A nanobody against a cyanobacterial DUF4160 protein

The surface covered by this nanobody was mostly a helical stretch near the C-terminus of the target, a DUF4160 domain-containing protein from Cyanobacteriota. It mixed hydrophobic side chains with charged ones and was bordered by loops.

Target sequence: MVKVAAFSVAGLTLSFRSRDHPPPHFHVHKLGWWEIRVFIDATVAENKLSYAYKFPKSLPRNFRGLTSDEERLLLIRVLEYREILLAEWMQKVCPSEDVQ

Starting nanobody: QVQLVESGGGLVQAGGSLRLSCAASGFTISTRLMRWYRQAPGKEREWVAAIHAGTGRPYYADSVKGRFTISRDNAKNTVYLQMNSLKPEDTAVYYCNVLIVDDDAELYAYWGQGTQVTVSA

Structure prediction before any mutation:
């Protein structure tokens, strides 16, 4: 895991995986609660946060997903930093077409 | 209120250099992500470079990496783009840009008027 340098959000850990598949995305982890993948190009195209949960086999008893405040903040940061996020993905992630 | 004014464009031969300036007013550039874009005739506007707010770390599009350098002077509230080893394909209007997020999480885009860069063969 390689830290996202473009921006930070208090209480969240933002990272790239050093080997990952297109389309360009980063991971957001709220320790003890959830992890999502945020899709950079789709978010910009839709003007709405495009993300998917990484589903564990069991959820915490008091599972709370992404709040609307967290969703809005992440959306704005992706729109604001989209070019830097894409540049970081290209630099920090080794995307395999299929098998390496 | 928020204003960006580009300058330093001109006509230069291939292999030459130019230094663009973006004078900002109405906000403090060290608190915002500052960007350069360019638009060639008949093409879409494309991102060229950015300088990170807090750290001052530069980022570049692949097409200009190694040839262009973005920098800033916080005391003058001004962002620069040093363009070296210029090529005819660098011919474009160059724009300075900032996106400002206010306390209500509203995103506002500000652009300068642009400065023409023409690189002759």
């Amino acid at each position: 895991m390689v830290k996202v340098a473009a921006f930070s959000v208090a209480g969240l850990t933002l990272s790239f995986r050093s080997r990952d598949h297109p389309p360009p995305h980063f991971h957001v982890h709220k320790l003890g609660w959830w992890e999502i993948r945020v899709f950079i190009d789709a978010t910009v195209a839709e003007n709405k946060l495009s993300y998917a949960y990484k589903f564990p086999k069991s959820l915490p008893r008091n599972f709370r997903g992404l709040t609307s405040d967290e969703e809005r903040l992440l959306l704005i940061r992706v729109l604001e930093y989209r070019e830097i996020l894409l540049a970081e993905w290209m630099q920090k992630v080794c995307p395999s077409e299929d098998v390496q | 209120q928020v204003q960006l004014v580009e300058s330093g464009g001109g006509l230069v031969q291939a292999g030459g250099s130019l230094r663009l300036s973006c004078a900002a007013s109405g906000f403090t550039i060290s608190t915002r992500l500052m960007r350069w874009y360019r638009q060639a005739p008949g093409k879409e506007r494309e991102w060229v470079a950015a300088i990170h707010a807090g750290t001052g770390r530069p980022y570049y599009a692949d097409s200009v990496k190694g040839r262009f350098t973005i920098s800033r002077d916080n005391a003058k509230n001004t962002v620069y783009l040093q363009m070296n080893s210029l090529k005819p394909e660098d011919t474009a209007v160059y724009y300075c840009n900032v996106l400002i997020v206010d306390d209500d999480a509203e995103l506002y885009a500000y652009w300068g008027q642009g400065t023409q860069v023409t690189v002759s063969a």

Residues are numbered sequentially along each chain, with no antibody numbering scheme. All structures and outcomes here were computed, and none was confirmed by experiment.

In the starting model, the binder's CDR1 placed L33 against target Y81 and I84, while R35 formed a salt bridge with target E83 and a hydrogen bond to the backbone of E80. Framework residues Y37 and W47 also met E83. In CDR2, H52 hydrogen-bonded to the backbone of target A6, Y59 lay against target I84, and R57 sat near the like charge of target K92. In CDR3, L99, V101 and L107 rested on target E80, I76 and L79, respectively.

Each candidate was made from the best design so far, called the reference, and compared with it. Mutations always refer to the binder.

L107→Q, in CDR3, was worth a look because it was predicted to improve binding. Leucine had simply rested on target L79. Glutamine kept that contact and added a hydrogen bond to target N47, plausibly because its methylenes could cover a hydrophobic neighbor while its amide reached a polar one. Nearby, binder V101 gained contact with target L79 and E80, and binder A105 with target L75. This candidate became the reference.

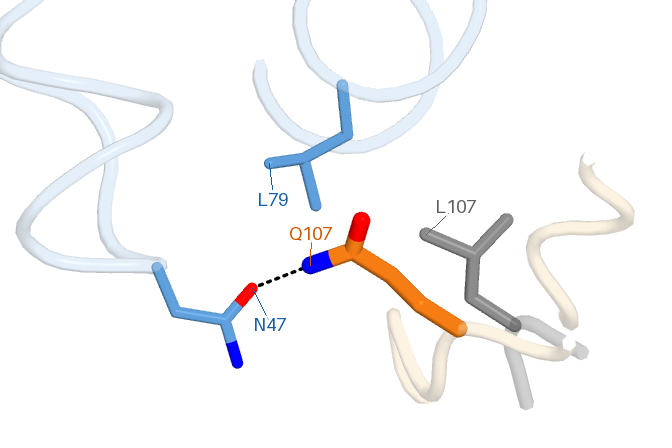
L107→Q beside target N47 and L79, with the old binder laid onto the new pose, the old side chain gray, the new one orange and target residues blue. Only one of the repeated predictions is pictured each time, with dashes for its possible hydrogen bonds; the description keeps to bonds found in a majority of the models.

For L33→F, in CDR1, the verdict was a probable large impairment. Leucine had fitted against target Y81 and I84, whereas the phenylalanine variant could not be placed with confidence. A rigid ring may have needed more room than this spot offered. L33 stayed.

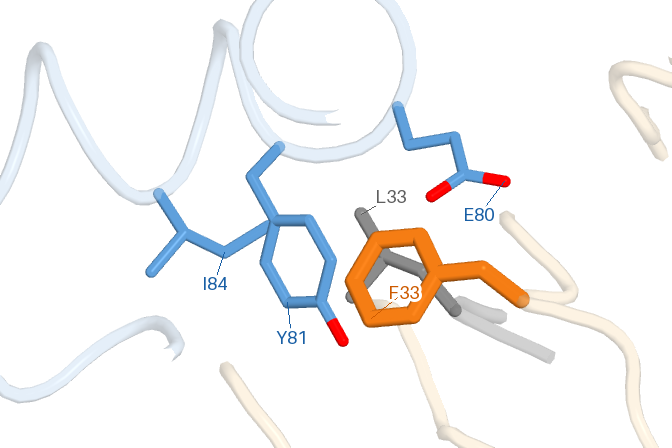
L33→F with target E80, Y81 and I84.

Incorporating R35→K/A53→Y, in CDR1 and CDR2, was expected to reduce affinity. Arginine had engaged both target E83 and the backbone of E80, and alanine had only grazed target Y81. Lysine keeps the charge but offers fewer hydrogen-bonding directions, and tyrosine adds considerable bulk. With no reliable model of the complex, neither could be singled out, and the pair was dropped.

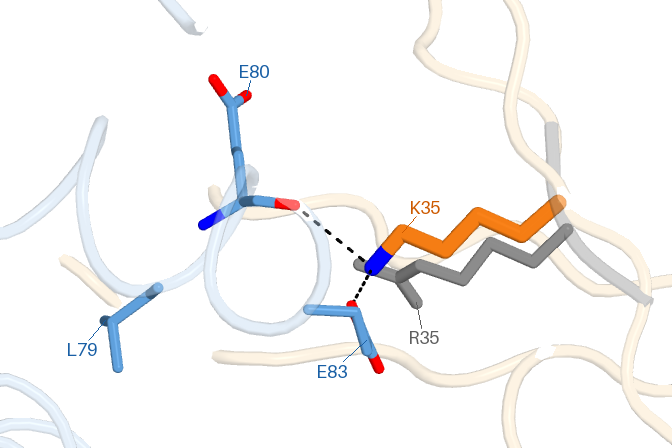
R35→K with target L79, E80 and E83.

A105→W/Q107→V, both in CDR3, proved instructive because predicted binding fell sharply. Alanine had sat against target L75, and glutamine had spanned target N47 and L79. The variant's placement was uncertain. Tryptophan could have crowded the helix, and valine cannot make the side-chain hydrogen bond, but these possibilities were not separated. The reference stood.

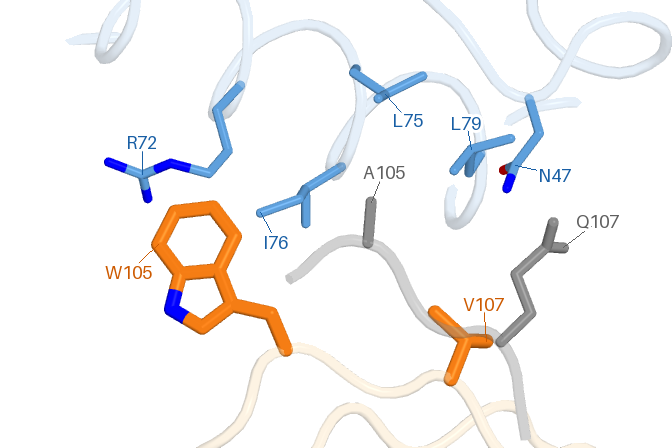
A105→W/Q107→V laid onto the earlier pose, with target N47, R72, L75, I76 and L79.

Q107→I on its own was a probable large impairment. The contacts with target N47 and L79 gave way to a complex with no dependable pose. Losing the amide was unlikely to be the whole explanation, since the original leucine also lacked one and had still docked. Isoleucine, like valine, branches next to the backbone, which may have suited this position poorly. Q107 was kept.

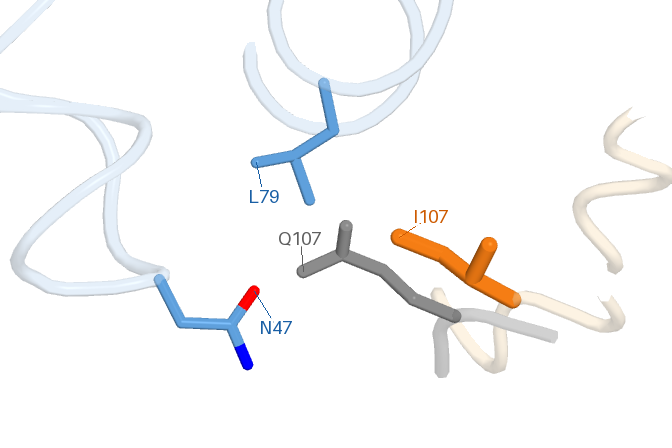
Q107→I with target N47 and L79.

Incorporating L33→K in CDR1 was predicted to reduce affinity greatly. Where leucine had met target Y81 and I84, lysine left the binding mode unresolved. Although target E80 was close, a long, charged side chain may have been hard to accommodate against that largely nonpolar pair. The mutation was discarded.

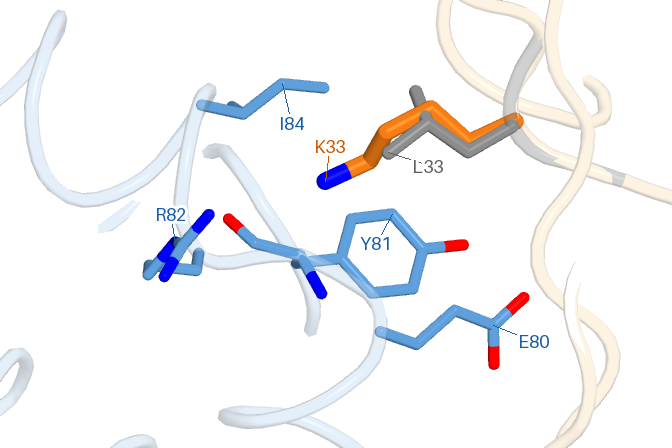
L33→K laid onto the earlier pose, with target E80, Y81, R82 and I84.

Y59→K/L99→M, in CDR2 and CDR3, merited attention because it severely impaired modelled binding. Tyrosine had covered target I84, while leucine in this reference only brushed target L79 and E80. No trustworthy pose emerged. Replacing a ring on a hydrophobic surface with a flexible cation looked the more disruptive change, though methionine could not be cleared. Neither was retained.

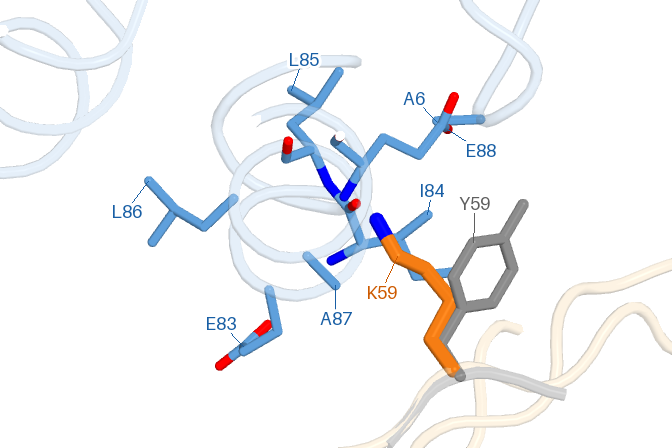
Y59→K laid onto the earlier pose, with target A6 and the stretch from E83 to E88.

A53→Y/D103→S/D104→S, spanning CDR2 and CDR3, came out as a probable wash. Position 53 still skimmed target Y81, position 103 still skimmed target R72 and I76, and position 104 had no persistent partner either way. These positions seemed peripheral enough to tolerate a new ring and the loss of negative charge, although opposing effects might have cancelled. The reference was unchanged.

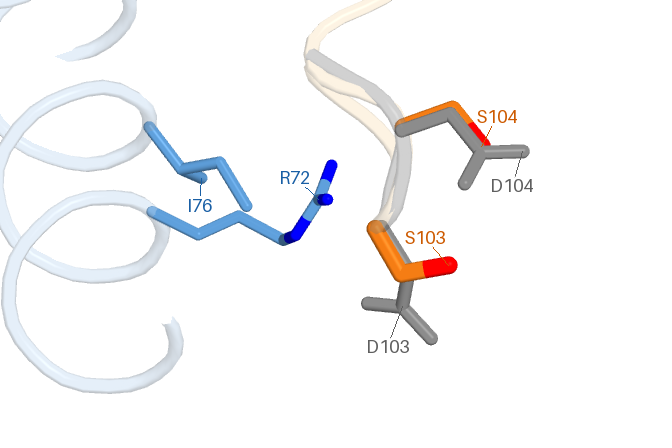
D103→S/D104→S with target R72 and I76.

Incorporating L33→N/D102→T, in CDR1 and CDR3, was predicted to boost affinity greatly. Asparagine preserved leucine's contacts with target Y81 and I84 and added a hydrogen bond to the backbone of target E80. Binder H52 also gained contact with target I84, and binder Y59 with target A87. Position 102 remained at the fringe of target I76.

The contacts pointed toward N33, which is compact and polar where phenylalanine was bulky and lysine long and charged. It was never tested alone, however, so the credit belonged to the pair, and both entered the reference.

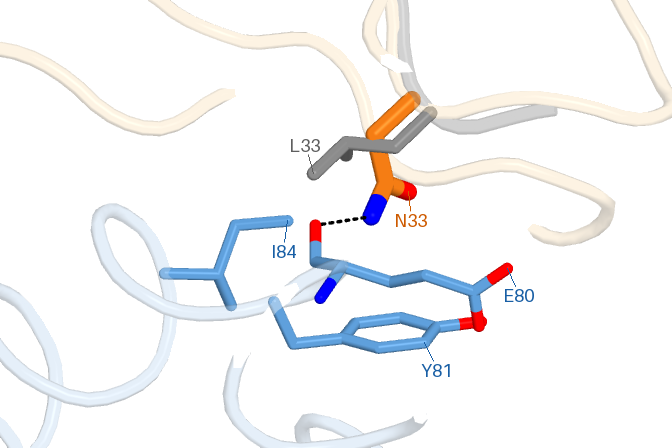
L33→N with target E80, Y81 and I84.

Y59→N, in CDR2, was informative because it weakened predicted binding by a wide margin. Tyrosine had stretched across target I84 and A87, whereas asparagine reached only I84. This single mutation suggested that the broad ring was needed to cover that part of the helix, consistent with the earlier candidate carrying lysine here. Y59 stayed.

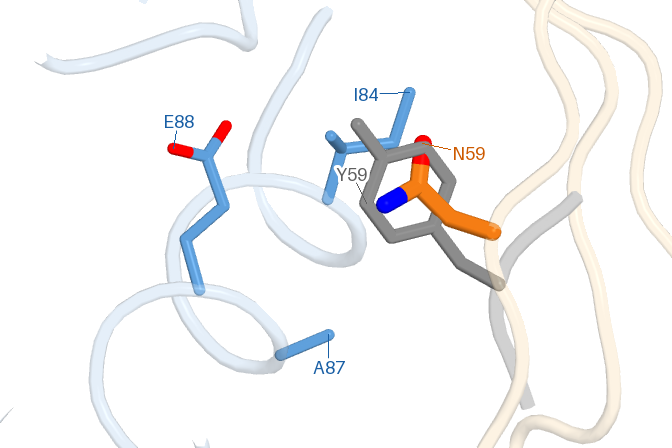
Y59→N with target I84, A87 and E88.

For A105→S, in CDR3, the outlook was a probable impairment. Serine touched target L75 just as alanine had. Farther away, binder Y59 gained a hydrogen bond to target E88, and binder R57 came near the like charge of target K92. These contacts did not clearly explain the loss, though a hydroxyl beside leucine may have given up water without finding a partner. Alanine was kept.

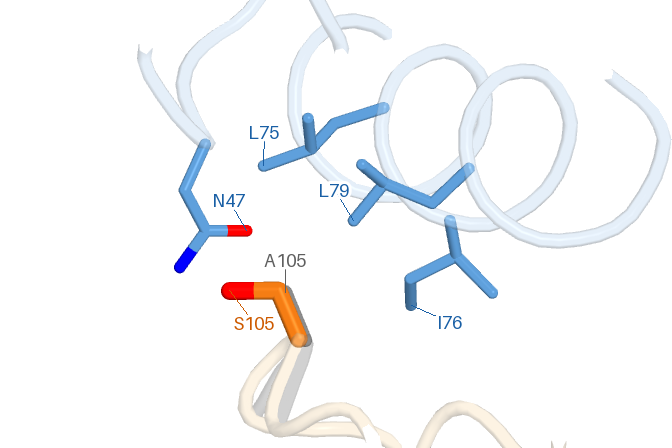
A105→S with target N47, L75, I76 and L79.

Incorporating R35→K/H52→N, in CDR1 and CDR2, was expected to raise affinity. Lysine maintained arginine's packing and salt bridge with target E83. Asparagine kept the hydrogen bond to the backbone of target A6 but gave up histidine's packing on target A6, Y81 and I84. Binder A50 now met target I84 and binder Y59 bonded to target E88, although binder R57 approached target K92.

The smaller side chains may have let the surfaces settle together. R35→K had earlier appeared in a losing pair on another background, so it could not be called favorable by itself. Both mutations were carried forward.

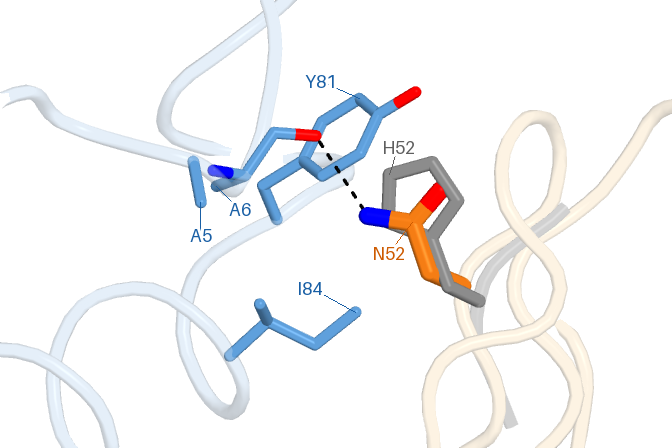
H52→N with target A5, A6, Y81 and I84.

N33→A/K35→V/R57→H, across CDR1 and CDR2, deserved a look because computed binding became much weaker. Alanine retained target I84 but lost Y81 and the bond to the E80 backbone. Valine touched target E83 but could not form a salt bridge. Histidine left the vicinity of target K92 without finding a steady partner. The binder shifted, and its A50 came off target I84. Losing the polar anchors probably outweighed any relief of repulsion, and the candidate was set aside.

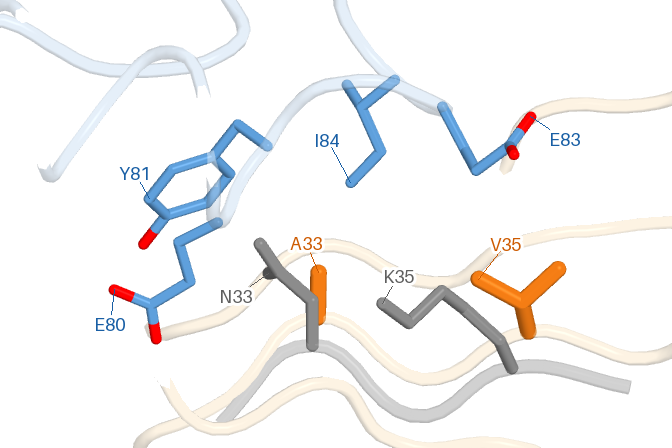
N33→A/K35→V with target E80, Y81, E83 and I84.

I51→L/A53→Y/D104→S, in CDR2 and CDR3, was a probable improvement. Positions 51 and 104, previously without steady partners, now grazed target I84 and R72, respectively, and position 53 stayed in light contact with target Y81. Binder Y37 gained packing on target E83, and binder L99 on target L79. Since A53→Y and D104→S had been part of a neutral candidate, I51→L might have adjusted the fit, but the background had changed too. The faint direct contacts did not settle the cause. All three joined the reference.

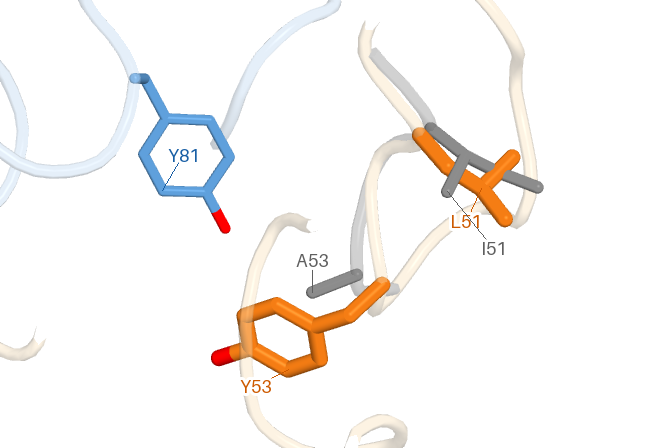
I51→L/A53→Y with target Y81.

Incorporating K35→R/N52→H, which restored the starting residues in CDR1 and CDR2, was predicted to lower affinity. Arginine held target E83 as lysine had. Histidine kept the bond to the target A6 backbone and spread from I84 onto A6 and Y81. Elsewhere, binder R32 lost a salt bridge it had acquired with target E80, binder Y37 its packing on target E83, and binder Y59 its bond to target E88. Extra local contact had apparently come at the expense of the wider fit. The reference was retained.

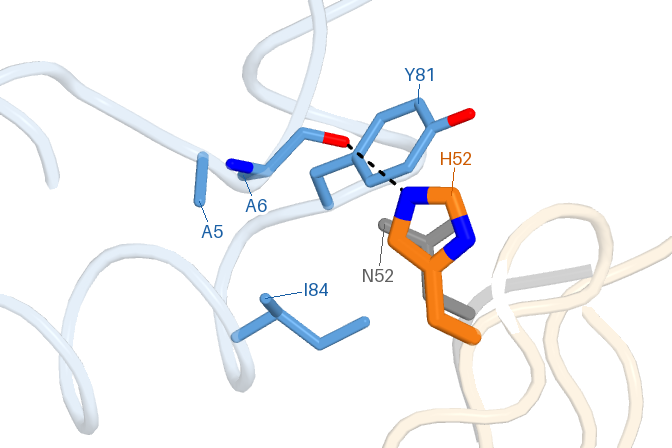
N52→H with target A5, A6, Y81 and I84.

N52→H/V101→I, in CDR2 and CDR3, was of interest because it impaired predicted binding. Isoleucine met the same target residues as valine: I76, L79 and E80. Histidine again added packing on target A6 and Y81, while binder R32 lost its salt bridge with target E80 and binder A50 left target I84. Binder R57 moved away from target K92, evidently without compensating. Histidine was common to this loss and the previous one, making it the likelier cause, though it was never isolated. Neither mutation was kept.

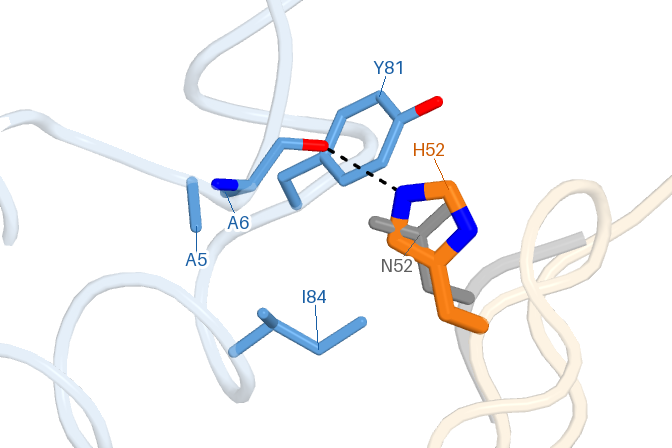
N52→H alongside target A5, A6, Y81 and I84.

The best design overall therefore carried L33→N/R35→K/I51→L/H52→N/A53→Y/D102→T/D104→S/L107→Q. Its interface was modelled with confidence, and it was predicted to bind far better than the starting nanobody.

Final nanobody: QVQLVESGGGLVQAGGSLRLSCAASGFTISTRNMKWYRQAPGKEREWVAALNYGTGRPYYADSVKGRFTISRDNAKNTVYLQMNSLKPEDTAVYYCNVLIVTDSAEQYAYWGQGTQVTVSA

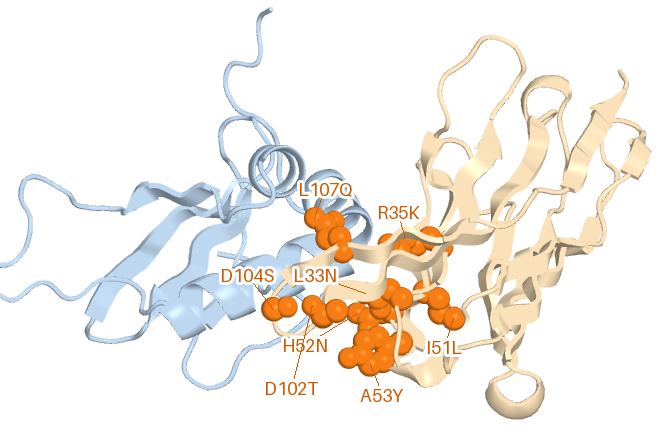
The whole final complex, with the target pale blue, the binder pale orange and side chains that differ from the start as orange spheres.

Taken together, the predictions favored a close fit along the target helix, secured by well-placed polar groups. Around target E80, Y81 and I84, they favored a compact amide at binder position 33 that could reach the backbone, with binder R32 pairing with the E80 side chain. Target E83 was best met by a positive charge at binder position 35, supported by framework Y37 and W47. Lysine at 35 did best together with asparagine at 52, which bonded to the target A6 backbone.

Toward target I84, A87 and E88, the models favored tyrosine at binder position 59 for its broad ring and its hydroxyl. Target L75, I76 and L79 suited the modest hydrophobic side chains of binder A105, V101 and L99, with glutamine at 107 linking L79 to target N47. Binder positions 53, 103 and 104 appeared more permissive.

The predictions argued against phenylalanine or lysine at binder position 33, isoleucine at 107, serine at 105 and losing the ring at 59. Less certainly, because the mutations came in groups, they also disfavored removing the charge at 35, histidine at 52, tryptophan at 105 and valine at 107.